# Mutating a nanobody against an NfeD-like domain

The surface this nanobody is modelled to cover is a patch of β-strands and neighbouring loops on an NfeD-like C-terminal partner-binding domain. All structures and binding effects here are computed, not measured.

Target: MHSDLSPSGRTGVLLVGTRGQRGPGEVLIRIRGGLETFLAWSDTELPKGTTVLVVDTRGRRTVDVVAWDASEPTS

Starting nanobody: QVQLVESGGGLVQPGGSLRLSCAASGSISGINVMGWYRQAPGKQRELVAHIISGGYPDYADSVKGRFTISRDNAKNTVYLQMNSLKPEDTAVYYCNEKRFSRSGGGKLLIEDYNSWGQGTQVTVSS

Predicted complex (target, then binder):
């Protein structure tokens, strides 16, 4: 196997919450046929257990994430 | 103001195929995520597939290998090719677009925009 796939566009779950600009958390992402952890930055504090989308990468196993909740309008 | 226009839904026999399209009005700059969600009667809306600008597409496990999302950046359009359709795929399919911009300094992503289409019905008769 020789594909090195970017984490950008993948979803994951925070194992460690983020602190906005004060510090990263950790996200678990399914990638390369397995599960890998990355350092995760977000613009707001996101608690452990939050599902997030990777929207960009910073290298050195560090990514930018946003809360990924398909906001449910009450039907 | 951005509008999302879905098309391509319909009635199809099990095993059949449909291709959904979603065209976004206006120009897209920066990072965006376009995708498809579906909602069957009495169920919660669920993610089907999404694709970030310049990124890798992602799929719900229930459709992986059967559905393919793609995008045409020149037309601001996302497509969902649905093959091997099953009765449980019956739902209203909604297009969604989220846009993000970076704050000053380039370190933070801010969600600027979240838009939903009106939905298109897909019915797979058993």
């Amino acid at each position: 196997m020789h594909s090195d796939l970017s984490p950008s566009g993948r979803t994951g779950v925070l194992l460690v919450g983020t602190r906005g600009q004060r510090g990263p958390g950790e996200v678990l992402i399914r990638i390369r046929g397995g599960l890998e952890t990355f350092l995760a930055w977000s613009d707001t504090e996101l608690p452990k257990g939050t599902t997030v989308l990777v929207v960009d990468t910073r290298g050195r196993r560090t990514v930018d994430v946003v809360a990924w909740d398909a906001s449910e309008p009450t039907s | 103001q951005v509008q999302l226009v879905e098309s391509g839904g319909g009635l199809v026999q099990p095993g059949g195929s449909l291709r959904l399209s979603c065209a976004a009005s206006g120009s897209i700059s920066g990072i965006n995520v376009m995708g498809w969600y579906r909602q069957a009667p009495g169920k919660q809306r669920e993610l089907v597939a999404h694709i970030i600008s310049g990124g890798y597409p992602d799929y719900a496990d229930s459709v992986k290998g059967r559905f393919t999302i793609s995008r045409d950046n020149a037309k601001n359009t996302v497509y969902l090719q649905m093959n091997s359709l099953k009765p449980e795929d019956t739902a209203v399919y909604y297009c969604n677009e989220k846009r993000f911009s970076r704050s000053g300094g380039g370190k933070l992503l801010i969600e600027d925009y979240n838009s939903w289409g009106q939905g298109t019905q897909v019915t797979v008769s058993s």

Numbering is sequential along each chain, not by antibody convention. Each step mutates the nanobody's parent sequence, the best design so far.

## Step 1

Q: Do aspartate 58 to serine (CDR2) and arginine 102 to isoleucine (CDR3), neither with known contacts, damage predicted binding?

A: They do; it suffers. Two charges disappear, but neither design docks reliably enough to show why this matters.

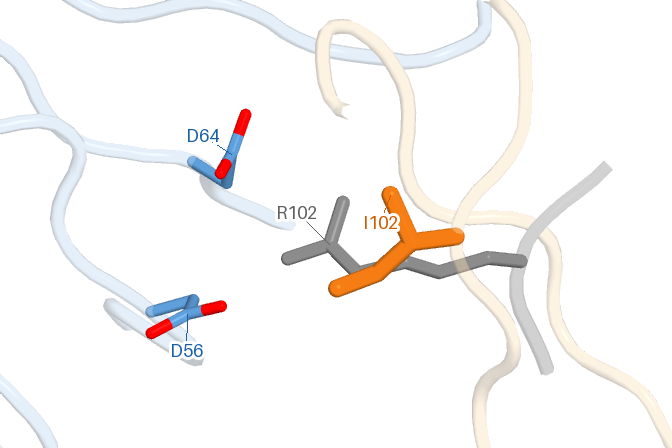
Arginine 102 to isoleucine with target Asp56 and Asp64 (old side chain gray, new orange, target blue). The close-ups each come from a single predicted structure, whose polar contacts are dashed; some don't hold up in repeat predictions, and the text doesn't count them.

## Step 2

Q: Is phenylalanine 100 to tyrosine, at an unplaced CDR3 position, predicted to bind worse than the parent sequence?

A: No, they're comparable. With an added hydroxyl, docking remains uncertain. The parent stays.

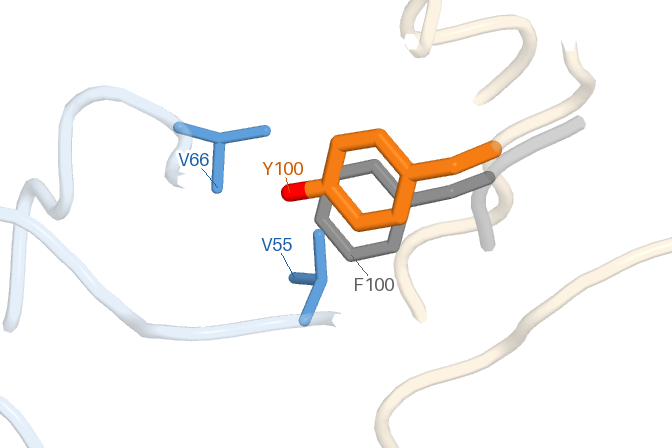
Phenylalanine 100 to tyrosine with target Val55 and Val66.

## Step 3

Q: Imagine phenylalanine 100 to tyrosine plus leucine 108 to phenylalanine, also unplaced in CDR3. How would affinity compare?

A: Predicted affinity is roughly unchanged. The extra ring brings no dependable pose, and the parent stays.

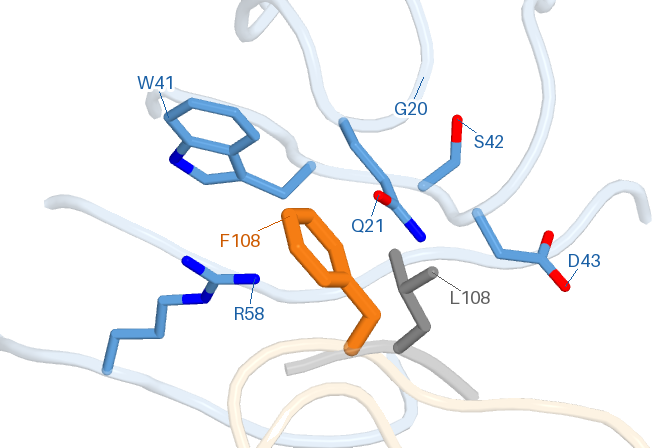
Leucine 108 to phenylalanine with target Trp41, Asp43 and Arg58.

## Step 4

Q: After lysine 107 to histidine and isoleucine 110 to phenylalanine, CDR3 residues without established partners, how well does the nanobody bind?

A: About as well as before, by prediction. Contacts remain unresolved, and neither mutation is kept.

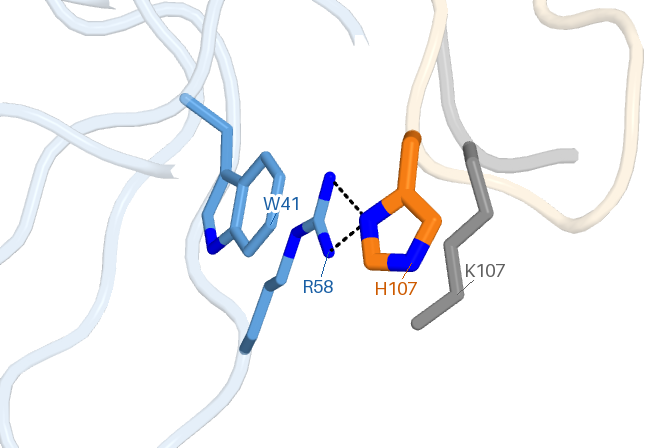
Lysine 107 to histidine with target Trp41 and Arg58.

## Step 5

Q: Is isoleucine 52 to valine, at a CDR2 position without known contacts, a predicted improvement?

A: Yes, and it is kept. A credible pose emerges, with Val52 against target Gly9, Leu53 and Val55. One carbon fewer may fit this hydrophobic patch better.

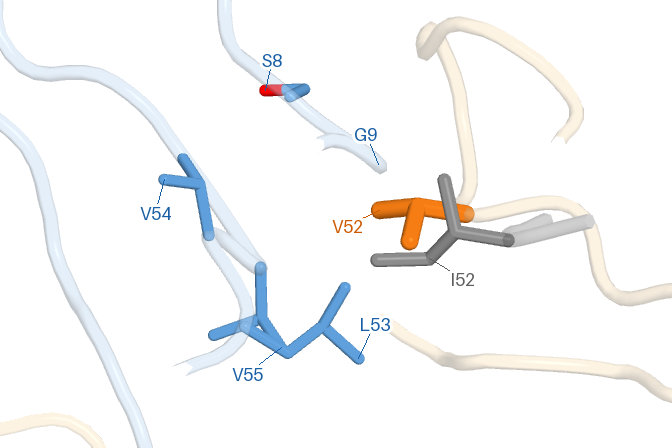
Isoleucine 52 to valine with target Gly9, Leu53 and Val55.

## Step 6

Q: Leu109 in CDR3 rests on target Val55 and Asp64. Does leucine 109 to phenylalanine damage predicted binding?

A: It does. The ring retains both contacts and adds target Asp56. A wholly nonpolar ring may sit poorly between two carboxylates.

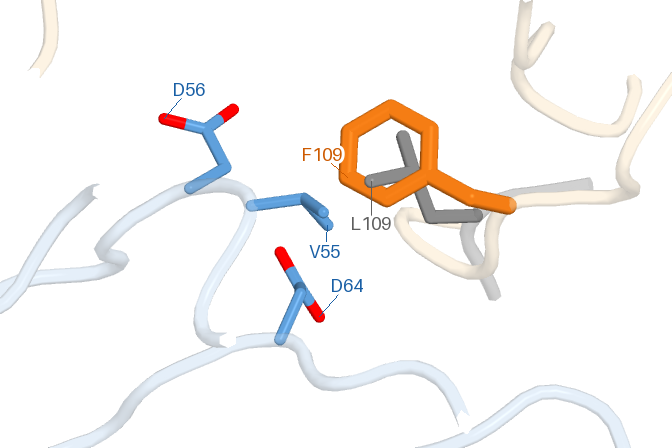
Leucine 109 to phenylalanine with target Val55, Asp56 and Asp64.

## Step 7

Q: Tyr56 in CDR2 touches target Arg10 and hydrogen-bonds to Ser8, backbone to backbone. Is tyrosine 56 to phenylalanine predicted to be worse?

A: No, they're comparable, so tyrosine stays. The Arg10 contact goes but the backbone bond survives, suggesting the hydroxyl contributes little.

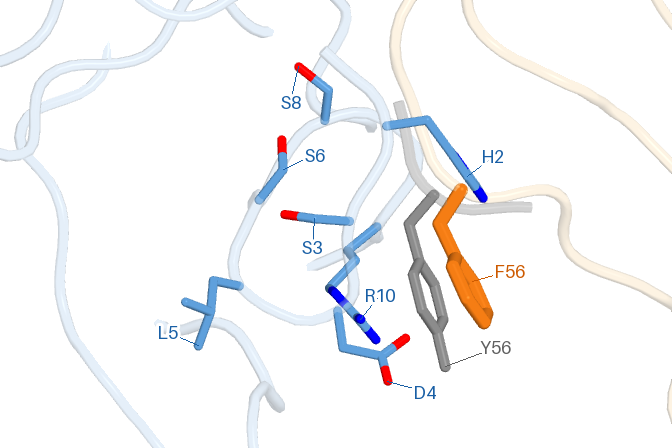
Tyrosine 56 to phenylalanine with target Ser8 and Arg10.

## Step 8

Q: Lys107's backbone hydrogen-bonds to target Arg58, while Leu109 touches target Val55 and Asp64. How would lysine 107 to asparagine plus leucine 109 to tyrosine compare?

A: Predicted affinity is much higher, and both are kept. Asn107 nestles against target Trp41, Ser42 and Asp43, hydrogen-bonding to Ser42's backbone and Arg58. Tyr109 lies against target Asp43, which also gains hydrogen bonds from nanobody Ser103 and Leu108's backbone.

A neutral amide plausibly suits Arg58 better than a positive lysine, but neither mutation is tested alone.

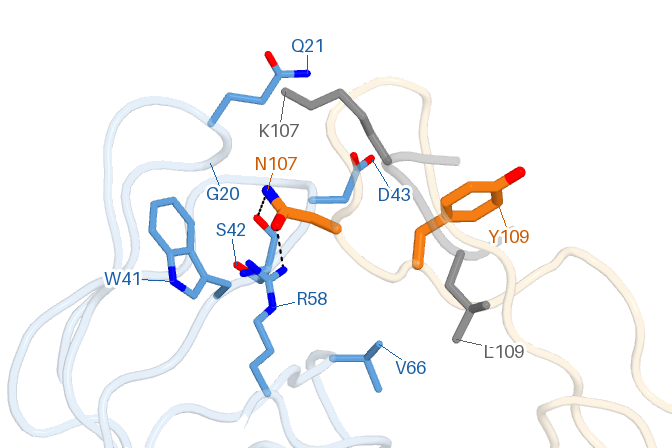
Lysine 107 to asparagine and leucine 109 to tyrosine with target Trp41, Ser42, Asp43 and Arg58, the old nanobody overlaid on the new pose.

## Step 9

Q: Leu108 shares a backbone hydrogen bond with target Asp43 and touches Val55 and Asp64. After leucine 108 to glycine, how well does the nanobody bind?

A: Less well, by prediction. Gly108 only grazes the target, and nanobody Arg102 loses its salt bridge to target Asp56. Leucine's bulk probably steadies the loop.

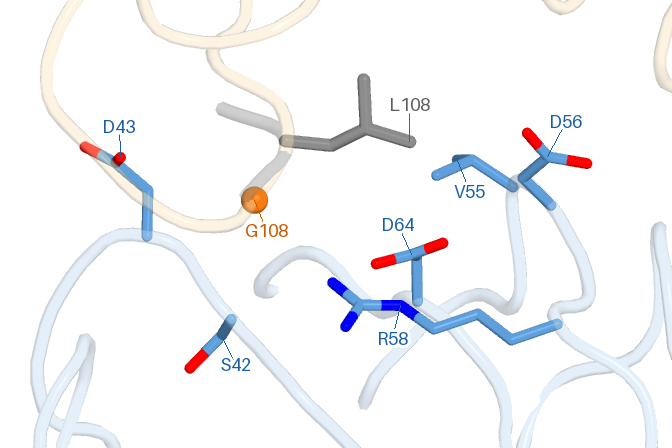
Leucine 108 to glycine with target Asp43, Val55 and Asp64.

## Step 10

Q: Phe100 covers target Val55 and Val66. Is phenylalanine 100 to proline a predicted improvement?

A: No, a large setback, leaving no reliable pose. Proline probably strips cover from the valines and may distort CDR3.

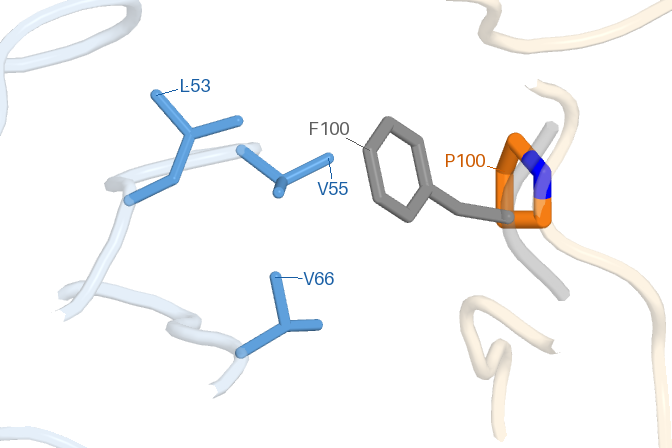
Phenylalanine 100 to proline with target Val55 and Val66, the variant overlaid on the earlier pose.

## Step 11

Q: Does leucine 108 to proline, beside target Asp43, Val55 and Asp64, damage predicted binding?

A: It does; binding suffers. Pro108 keeps the backbone bond and touches more target residues, adding Ser42, Val65 and Val66. Contacts don't explain the loss; backbone strain might.

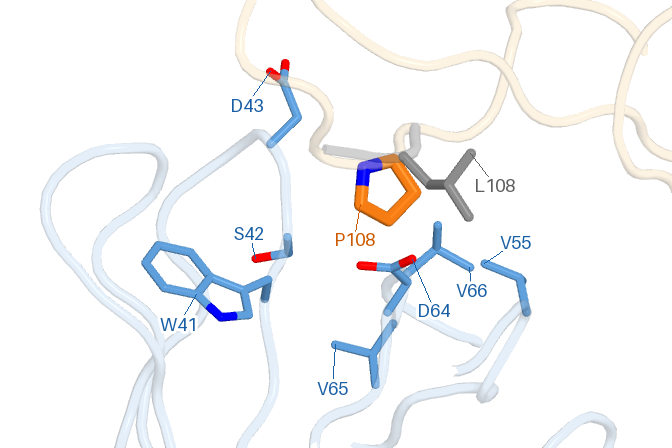
Leucine 108 to proline with target Asp43, Val55, Asp64 and Val66.

## Step 12

Q: Gly55 in CDR2 brushes target Ser8. Is glycine 55 to serine predicted to be worse?

A: No, it's better, and is kept. Ser55 makes no lasting contact, but neighbouring Tyr56 trades target Asp4, Arg10 and its backbone bond for packing on Ser6 and Ser8. The benefit may come indirectly, through loop shape.

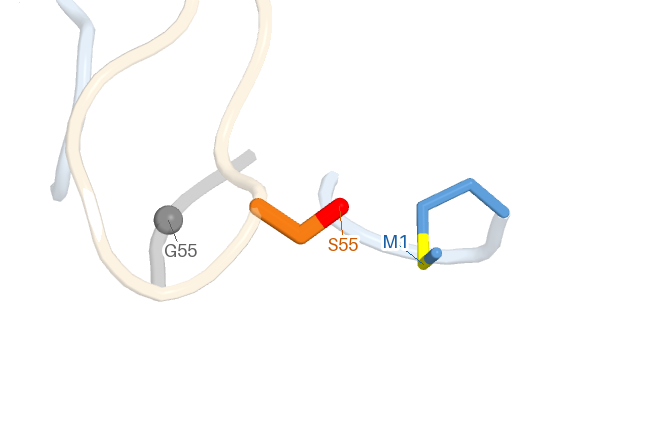
Glycine 55 to serine with target Met1, the old nanobody overlaid on the new pose.

## Step 13

Q: Ser29 in CDR1 has no stable partner; Ser103 hydrogen-bonds to target Asp43. How would serine 29 to phenylalanine plus serine 103 to tyrosine compare?

A: Predicted affinity is much lower. Neither ring settles on the target. Losing the Asp43 bond is a plausible cause, though the mutations are not separated.

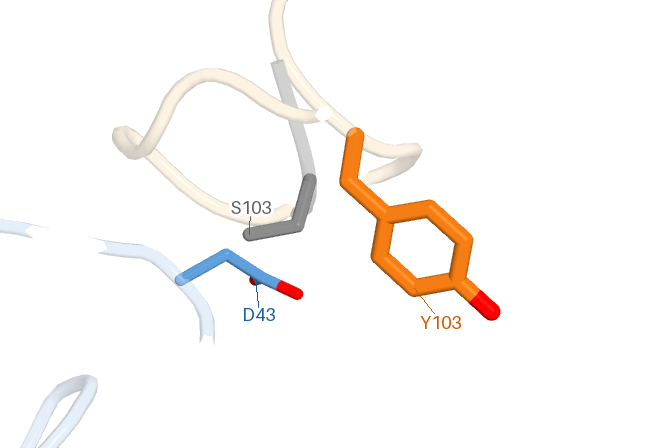
Serine 103 to tyrosine with target Asp43.

## Step 14

Q: Gly106 skims target Arg58. After glycine 106 to threonine, how well does the nanobody bind?

A: Far less well, by prediction. Thr106 meets target Gln21, while nanobody Ser103 loses target Asp43 and nanobody Lys98 loses target Trp68. A branched side chain may reshape CDR3.

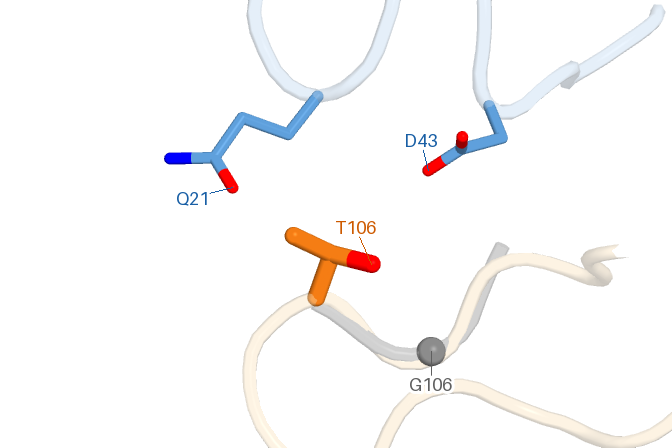
Glycine 106 to threonine with target Gln21 and Asp43.

## Step 15

Q: Nanobody Asp58 lightly touches target Gly9, Arg10 and Thr11; Asn114 has no stable partner. Is aspartate 58 to serine plus asparagine 114 to lysine a predicted improvement?

A: No, a large setback. Ser58 only brushes target Gly9, Lys114 grazes target Ser75, and Leu108's backbone bond disappears. Removing a negative charge near Arg10 may hurt, but that mutation is never tested alone.

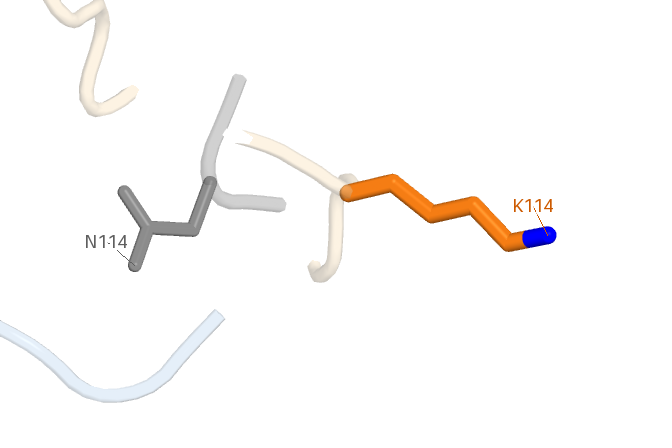
Asparagine 114 to lysine, the old nanobody overlaid on the new pose, with no target residue close enough to draw.

## Step 16

Q: Gly105 just reaches target Gln21. Does glycine 105 to aspartate damage predicted binding?

A: It does, severely. Asp105 finds no steady partner, and Leu108's backbone bond to target Asp43 is lost. The loop may need glycine's flexibility, or the added charge may clash with this acidic surface.

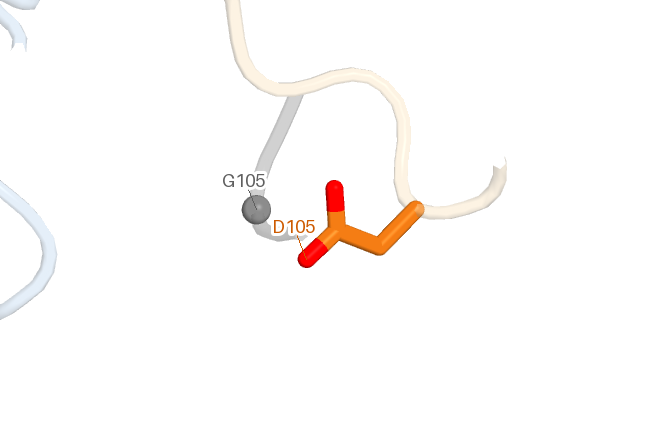
Glycine 105 to aspartate, the old nanobody overlaid on the new pose, with no target residue close enough to draw.

## What the target wants

The best design comes from step 12 and carries Val52, Ser55, Asn107 and Tyr109. It docks confidently and is predicted to bind far better than the start.

Final nanobody: QVQLVESGGGLVQPGGSLRLSCAASGSISGINVMGWYRQAPGKQRELVAHIVSGSYPDYADSVKGRFTISRDNAKNTVYLQMNSLKPEDTAVYYCNEKRFSRSGGGNLYIEDYNSWGQGTQVTVSS

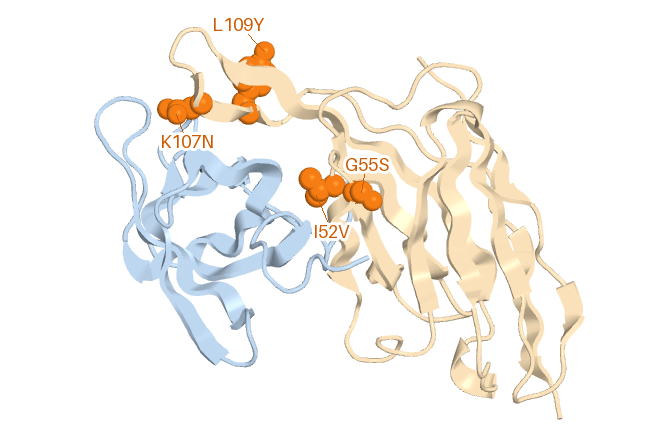
The final complex, target pale blue and nanobody pale orange, with mutated side chains as orange spheres.

The predictions favor hydrophobic cover for target Leu53, Val55 and Val66, supplied by nanobody Val33, Val52, Phe100 and Leu108. In CDR2, they favor Ser55 beside an aromatic residue at 56.

The charged region appears to want polar partners. Nanobody Arg102 forms salt bridges with target Asp56 and Asp64, despite the like charge of target Arg58 nearby. Ser103, Asn107, Leu108's backbone and Tyr109 gather around target Asp43.

The predictions argue against proline at nanobody positions 100 and 108, glycine at 108, and phenylalanine replacing Leu109. They favor leaving Gly105 and Gly106 alone: both hardly touch the target, yet the replacements tried cost hydrogen bonds elsewhere in CDR3.